Scientist: The target is Immunity protein 7: MLAELLTEIERQDEGDGREPLVSLELFFEDNDDHGSIGGNLSEHPGVPAFYATLRRVRDRADVTDVLVGISVVPGGGEWPFSDRVQVVTSAPAGDVHAWVAELVPDSVAQKARAVTVWWG

The starting nanobody, numbered sequentially along its chain, is: QLQLVESGGGLVQAGGSLRLSCTASGSTGNMGWFRQGPGKEREFVAYIIRNGGYTYYADSVKGRFTISRDNAKNTLYLQMNSLKSEDTAVYYCAAPVDPVDIARVWGKGTRVTVSS

Folding the sequences together gives this model.
């Protein structure tokens, strides 16, 4: 899945500095790199726990999608790094915070029609 | 407001070493180094997680550069060894500031010139 992830990231690169947003499947399938998301946490819940929790959030009736923002692509066969997830929902940030509490985010805040969950 | 100030740039012979520093005005999350060479786009160099446990490098610098941080001093470092003329660039420190905006605070940069 790394090659497919990198292809999608490159497809989204229009040179305008926008952070690529990828599906949960593209980011998480075959990903076992604890540094790729939540690496700042002293007690990392595990990449499978991120995937499982975020899929559960996406399955909610009031959630349209959950997307992973890509901040850095190291190269050399390493997994891209993400410090944030966007939850596309009309639900307030406080509800989203509760849904992802076990992932111990540093911030959960609403911007426009999405709620950004951030580990930084 | 978070401010980042780079230092340590200069003129160095190929094969030489330099250590860059970036001092932040307060606590920061994850941090990184980027560079912009003459006539080129700004490119990723190295990135380090807040607790220092994970580091990432561009292929072009892997094995030659080492990123580190001292959170007690709010300082990020880049040790650059075995410098090549291709490493000539303005080096920028960056940190994400706001999870609501996908924005980074950038320093003003420090120039590194590698002479052959």
């Amino acid at each position: 899945m790394l090659a497919e992830l990198l292809t999608e990231i490159e497809r989204q690169d229009e040179g305008d500095g926008r952070e690529p947003l990828v599906s949960l499947e593209l980011f998480f399938e075959d990903n076992d790199d604890h540094g790729s998301i939540g690496g700042n946490l002293s007690e990392h819940p595990g990449v499978p726990a991120f995937y499982a929790t975020l899929r559960r959030v996406r399955d909610r009736a009031d959630v349209t999608d959950v997307l992973v923002g890509i901040s850095v692509v190291p190269g050399g066969g390493e997994w891209p790094f993400s410090d944030r997830v966007q939850v596309v929902t009309s639900a307030p940030a406080g509800d989203v915070h509760a849904w992802v509490a076990e992932l111990v985010p540093d911030s959960v805040a609403q911007k426009a029609r999405a709620v950004t969950v951030w580990w930084g | 407001q978070l401010q980042l100030v780079e230092s340590g740039g200069g003129l160095v012979q190929a094969g030489g070493s330099l250590r860059l520093s970036c001092t932040a005005s307060g606590s920061t999350g994850n941090m990184g180094w980027f560079r912009q060479g003459p006539g080129k786009e700004r490119e990723f160099v190295a990135y380090i997680i807040r607790n220092g446990g994970y580091t990432y490098y561009a292929d072009s610098v892997k094995g030659r550069f080492t990123i580190s941080r001292d959170n007690a001093k709010n300082t990020l470092y880049l040790q650059m060894n075995s410098l090549k003329s291709e490493d000539t660039a303005v080096y920028y420190c960056a940190a994400p500031v706001d999870p609501v905006d996908i924005a980074r605070v950038w320093g003003k940069g420090t120039r590194v010139t590698v002479s052959s």

Colleague: Every structure and binding outcome here comes from prediction, not measurement.

Scientist: The first round makes p.Arg104Tyr in the binder. What happens?

Colleague: Arg104 hydrogen-bonds to the backbone of target Ser71. The substitution is expected to enhance affinity and is kept. Tyrosine only grazes Ser71, but binder Asn30, Arg50 and Asn51 gain hydrogen bonds to target Asn40, so the benefit may be indirect.

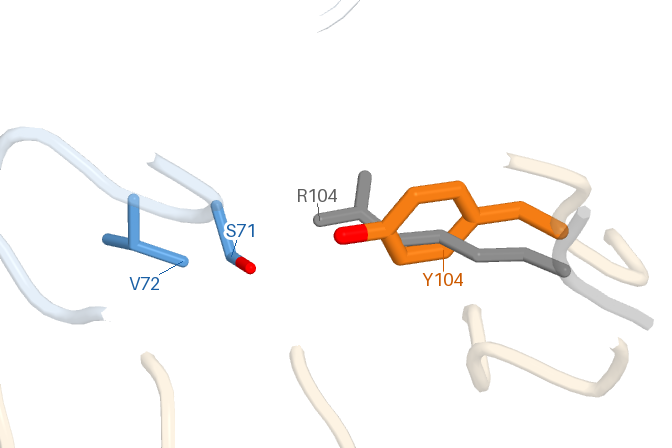
The site of p.Arg104Tyr, with the old side chain gray, the new one orange, and target Ser71 and Val72 blue. In every panel, a dashed line is a polar contact in that particular model; the text counts only contacts that most of the models share.

Scientist: What about p.Asp101Trp on top of that?

Colleague: Asp101 forms a salt bridge with target Lys111. This variant is predicted to bind far worse than the best design so far and is dropped. There is no reliable pose to inspect, though losing the charge pair is a plausible cause.

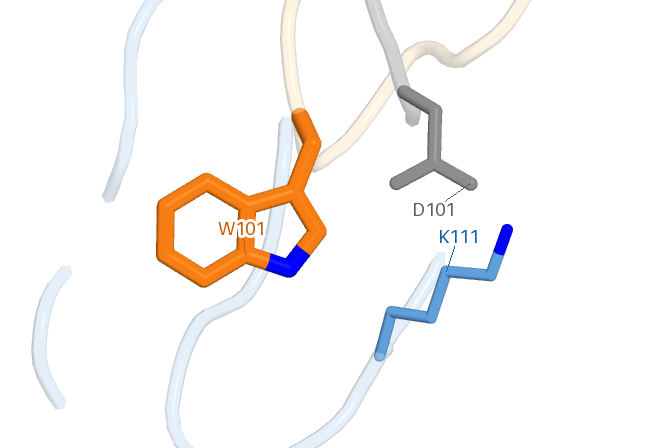
Binder p.Asp101Trp beside target Lys111.

Scientist: How does p.Ile102Glu fare?

Colleague: Ile102 lies against two charged target residues, Glu19 and Arg84. By the model, glutamate makes binding more likely, and it is carried forward. It forms a salt bridge with Arg84 and a hydrogen bond to the Glu19 backbone, probably suiting this polar patch better than a hydrocarbon does. Binder Tyr57 and Tyr104 gain hydrogen bonds to target Gly75 and Glu19, respectively, although binder Arg50 loses its salt bridge with target Asp106.

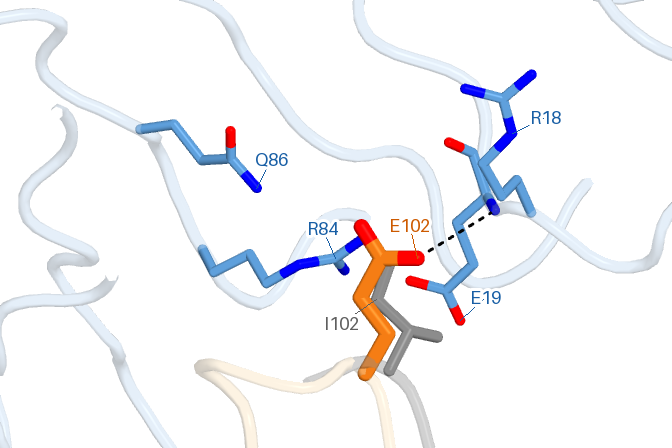
Binder p.Ile102Glu among target Arg18, Glu19, Arg84 and Gln86.

Scientist: And p.Gly29Ser?

Colleague: Gly29 has no consistent contact with the target. The serine version is predicted to bind better and becomes the best design so far. Ser29 rests against target Trp118 and Gly120, suggesting that a small side chain fills unused space.

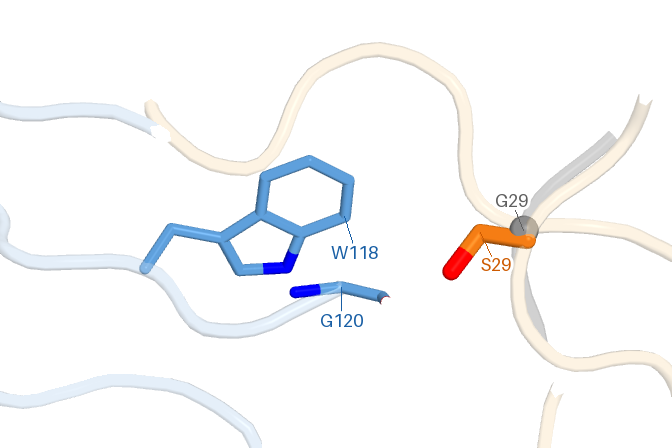
Target Trp118 and Gly120 around p.Gly29Ser.

Scientist: What does p.Asp101Trp do in this updated design?

Colleague: Here Asp101 only brushes target Lys111. Tryptophan is again expected to reduce affinity sharply, so aspartate stays. The ring does lie against Lys111, but binder Val100 loses that contact, and binder Glu102 and Tyr104 lose contacts with target Glu19. Its bulk may displace its neighbours.

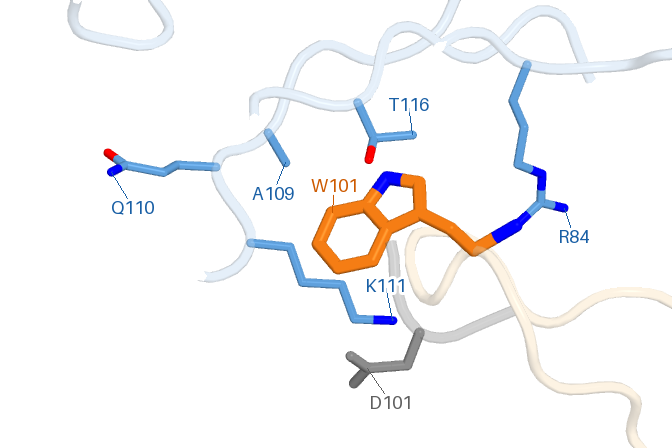
Binder p.Asp101Trp near target Arg84, Ala109, Lys111 and Thr116, with the old binder overlaid on the new pose.

Scientist: What comes of p.Pro99Met?

Colleague: Pro99 sits against target Trp118. The model makes this variant much less likely to bind, and it is set aside. Methionine leaves Trp118 and only skims target Arg84, while three binder residues lose hydrogen bonds to target Asn40. Proline's rigid ring may hold the loop in a shape that a flexible chain cannot maintain.

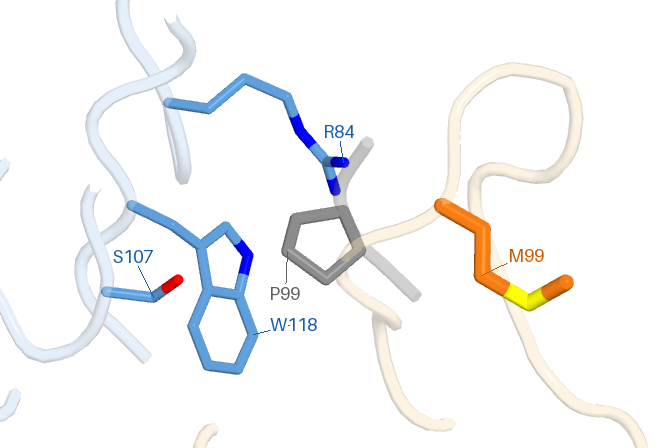
Binder p.Pro99Met with target Arg84, Ser107 and Trp118.

Scientist: The next round has p.Ile49Thr. How does it compare?

Colleague: Ile49 nestles against target Gly39, Asn40 and Phe81. Predicted binding is far worse, so isoleucine remains. Threonine hydrogen-bonds to the Gly39 backbone but no longer reaches Asn40 or Phe81, and binder Asn30 and Arg50 lose their bonds to Asn40. A new polar contact apparently cannot replace the larger hydrophobic side chain's fit.

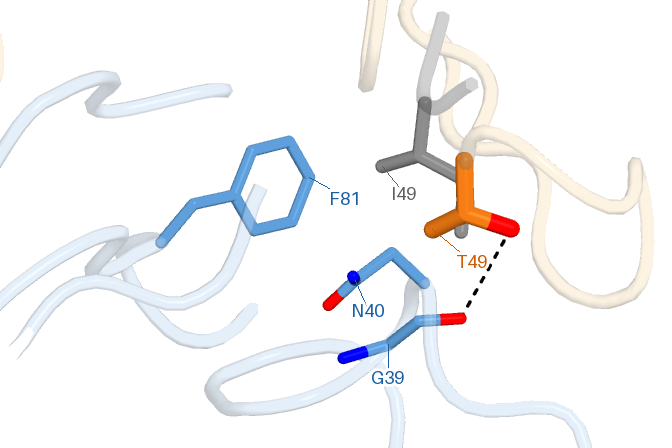
Target Gly39, Asn40 and Phe81 around p.Ile49Thr.

Scientist: What is the effect of p.Ala103Asn?

Colleague: Ala103 makes no lasting target contact. Expected affinity is essentially unchanged, and the substitution is not adopted. Asparagine hydrogen-bonds to target Arg84, but binder Val100 loses contact with target Lys111, and binder Glu102 and Tyr104 lose contacts with target Glu19. The gains and losses may cancel.

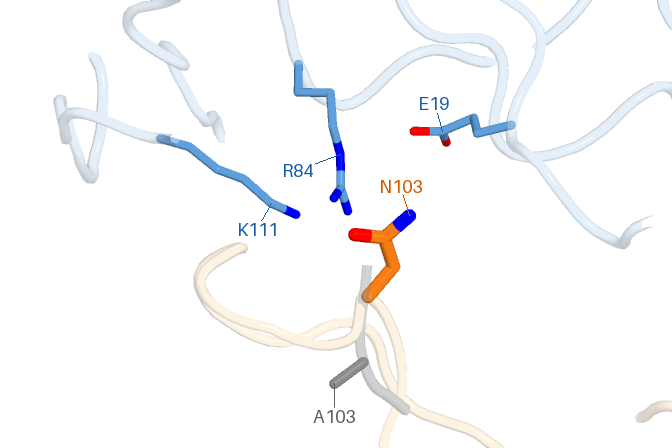
Binder p.Ala103Asn near target Glu19, Arg84 and Lys111.

Scientist: How about p.Tyr47Gly?

Colleague: Tyr47 presses against target Val72 and Phe81. A large reduction in affinity is expected, and tyrosine is retained. The variant cannot be placed with confidence, but removing the whole side chain presumably leaves this hydrophobic patch less well covered.

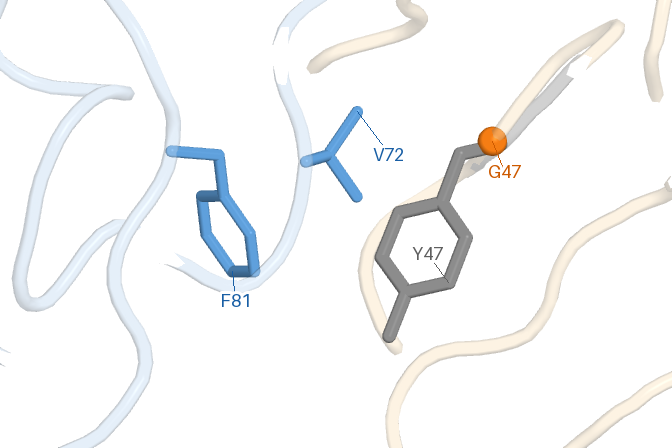
Binder p.Tyr47Gly beside target Val72 and Phe81.

Scientist: What follows from p.Arg50Ser?

Colleague: Arg50 lies against target Asn40, bonds to it through its own backbone, and hydrogen-bonds to the backbone of target Gly120. With serine, the design is predicted to bind much worse and is discarded. Ser50 scarcely reaches either residue, and binder Asn30 and Asn51 also lose their bonds to Asn40. Arginine's length probably helps it span the two sites.

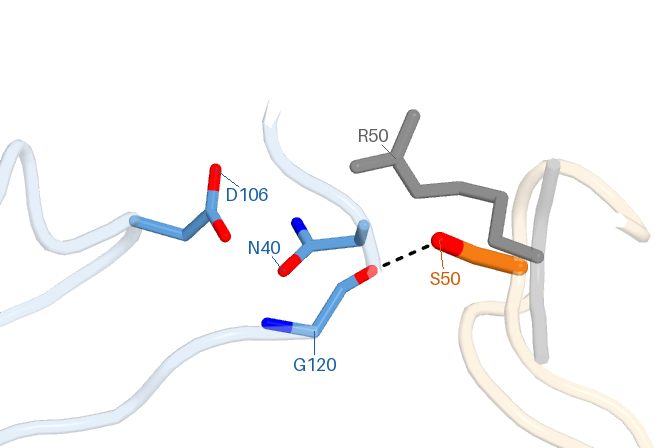
Target Asn40, Asp106 and Gly120 around p.Arg50Ser.

Scientist: What does the model say about p.Pro99Ile?

Colleague: This replaces the proline resting on target Trp118. Binding becomes far less likely, by the model, and proline stays. No trustworthy pose emerges to explain why, though hydrophobic character alone seems insufficient here.

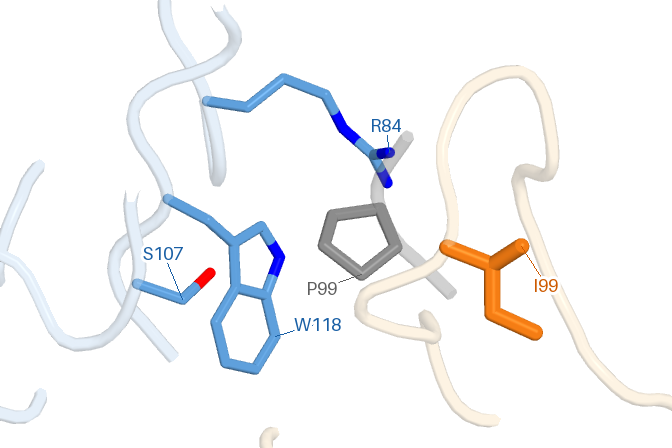
Binder p.Pro99Ile near target Arg84, Ser107 and Trp118.

Scientist: And a charged residue there, p.Pro99Glu?

Colleague: The starting point is again proline against target Trp118. Glutamate is expected to reduce affinity greatly and is not kept. It makes only glancing contact with target Arg84 and Lys111, forming no salt bridge, and binder Ser29 loses Trp118 too. As with methionine, binder Pro96 and Asp98 pick up target Asp83 and Ser107, respectively, which suggests that the loop settles differently.

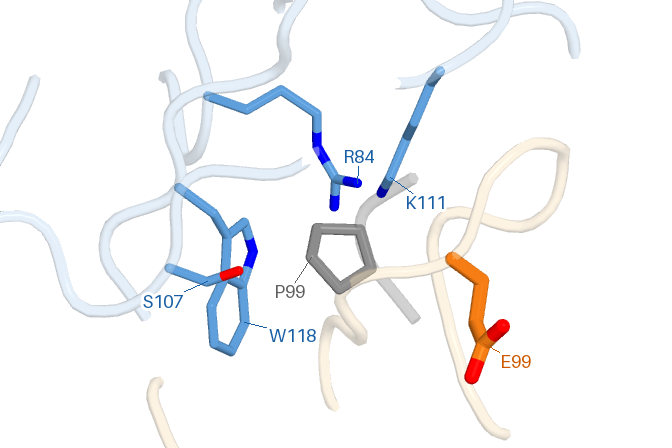
Binder p.Pro99Glu among target Arg84, Ser107, Lys111 and Trp118.

Scientist: What about an aromatic one, p.Pro99Trp?

Colleague: Proline's partner is still target Trp118. The variant is predicted to bind far worse and is dropped, with no dependable pose. Since four quite different replacements fare alike, the position probably depends on proline's compact shape or backbone constraint.

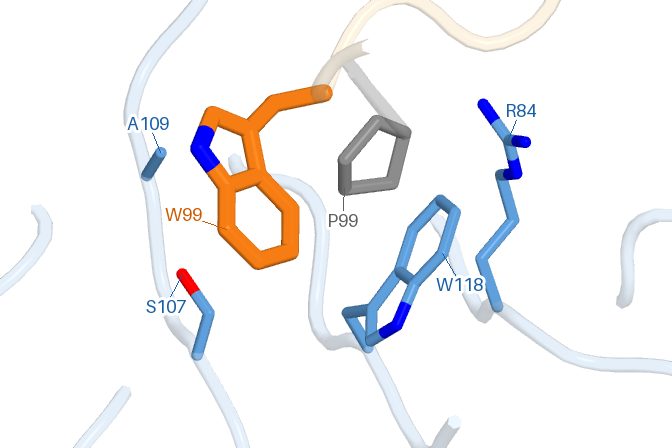
Target Arg84, Ser107, Ala109 and Trp118 around p.Pro99Trp.

Scientist: How does p.Asp101Arg turn out?

Colleague: Asp101 has only marginal contact with target Lys111 in the best design so far. The model finds binding much less likely with arginine, so aspartate remains. Arg101 is just as loosely engaged, and binder Asn30 and Arg50 lose their bonds to target Asn40. A positive charge near lysine may be unfavorable, though the tryptophan results suggest that size could matter too.

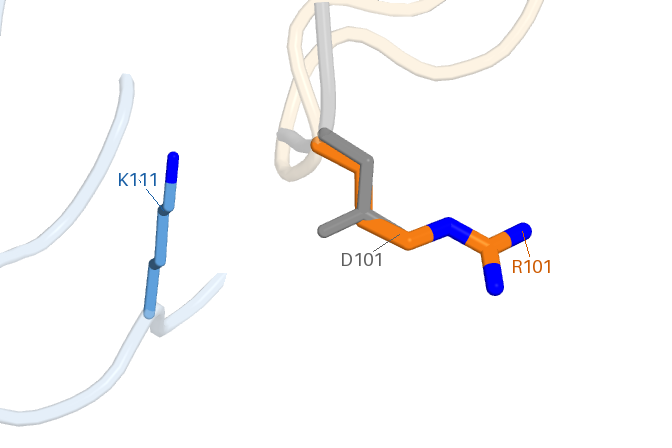
Binder p.Asp101Arg beside target Lys111.

Scientist: What happens with p.Tyr104His?

Colleague: Tyr104 hydrogen-bonds to target Glu19. Histidine is expected to reduce affinity substantially and is not taken forward. Its pose is too uncertain to read, but the shorter side chain may be unable to reach Glu19.

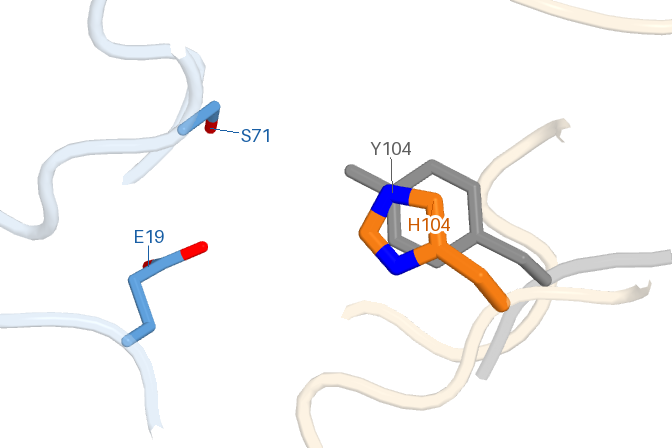
Binder p.Tyr104His with target Glu19 and Ser71.

Scientist: And p.Asn51Gln?

Colleague: Asn51 hydrogen-bonds to the backbone of target Gly39, and it both touches target Asn40 and bonds to it through its own backbone. The prediction is for much worse binding, so asparagine stays. No reliable arrangement is found. Glutamine keeps the amide, but its extra methylene may spoil the hydrogen-bond geometry.

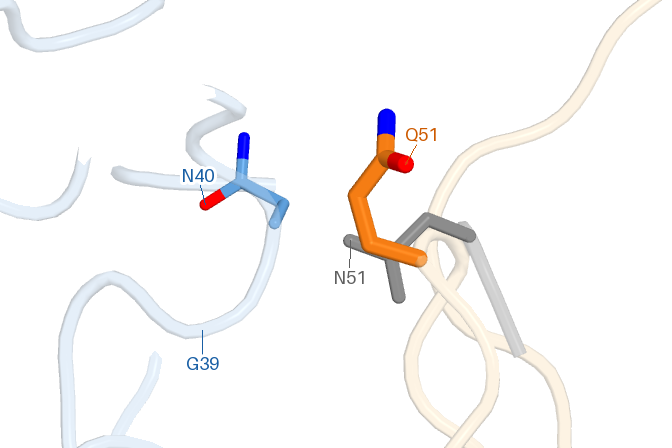
Target Gly39 and Asn40 beside p.Asn51Gln.

Scientist: Where does p.Arg50Asn lead?

Colleague: Arg50 links target Asn40 and Gly120. This design is far less likely to bind, by the model, and is set aside. Asparagine keeps a hydrogen bond to the Gly120 backbone but loses Asn40, while binder Asn30 and Asn51 lose bonds to target Asn40 and Gly39, respectively. Like serine, it seems too short to support both sites.

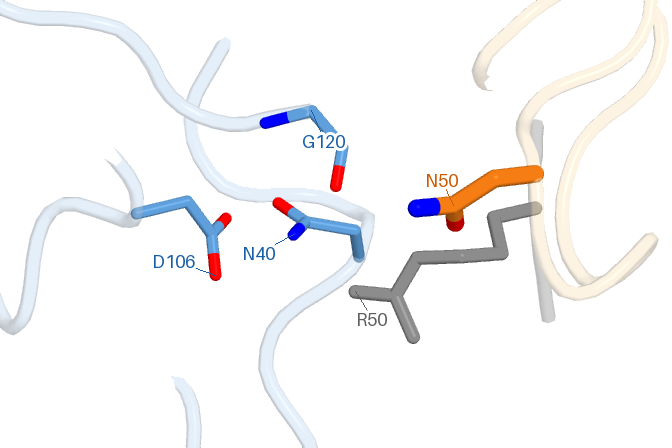
Binder p.Arg50Asn near target Asn40, Asp106 and Gly120.

Scientist: What does p.Tyr56Phe do?

Colleague: Tyr56 hydrogen-bonds to the backbone of target Gly35 and lies against target Pro74 and Phe81. The substitution is expected to enhance affinity and is kept. Phenylalanine gives up the hydrogen bond but touches all three residues, and binder Arg50 regains its salt bridge with target Asp106. The ring appears to be what matters, and it may sit more comfortably without the hydroxyl.

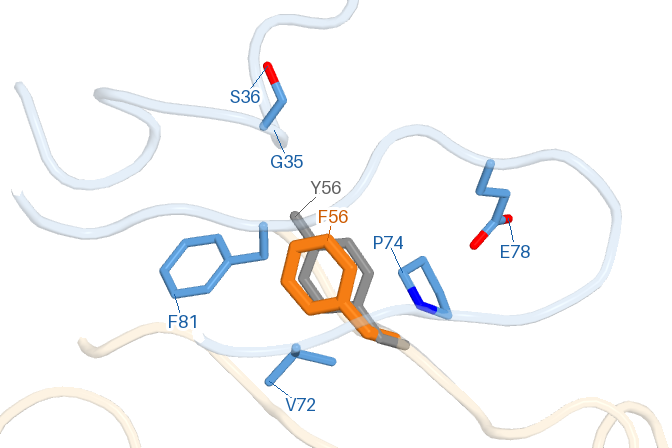
Binder p.Tyr56Phe among target residues including Gly35, Pro74 and Phe81.

Scientist: Which design is best overall?

Colleague: The one carrying p.Gly29Ser, p.Tyr56Phe, p.Ile102Glu and p.Arg104Tyr. It is predicted to bind far better than the starting nanobody, with a confidently modelled interface. Its sequence is: QLQLVESGGGLVQAGGSLRLSCTASGSTSNMGWFRQGPGKEREFVAYIIRNGGYTFYADSVKGRFTISRDNAKNTLYLQMNSLKSEDTAVYYCAAPVDPVDEAYVWGKGTRVTVSS

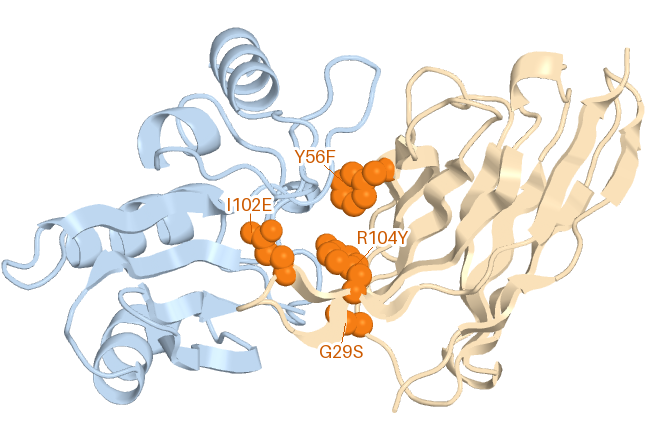
The whole final complex, with the target pale blue, the binder pale orange and the side chains that differ from the start as orange spheres.

Scientist: So what does this target want from a binder?

Colleague: The predictions favor hydrophobic cover for target Val72, Pro74 and Phe81, supplied by aromatic rings at binder positions 47 and 56 and isoleucine at 49. They also favor hydrogen bonds to target Gly39 and Asn40 from binder Asn30, Arg50 and Asn51, with the long arginine extending to target Asp106 and Gly120. Target Trp118 is best met by a small serine at 29 and proline at 99. Acidic residues at 101 and 102 complement target Lys111 and Arg84, while tyrosine at 104 reaches target Glu19.

The same predictions argue against replacing binder Pro99, shrinking positions 47, 49, 50 or 104, lengthening 51, or putting a bulky or positive side chain at 101. An added contact seems worthwhile mainly when the surrounding ones survive, especially the hydrogen bonds to target Asn40.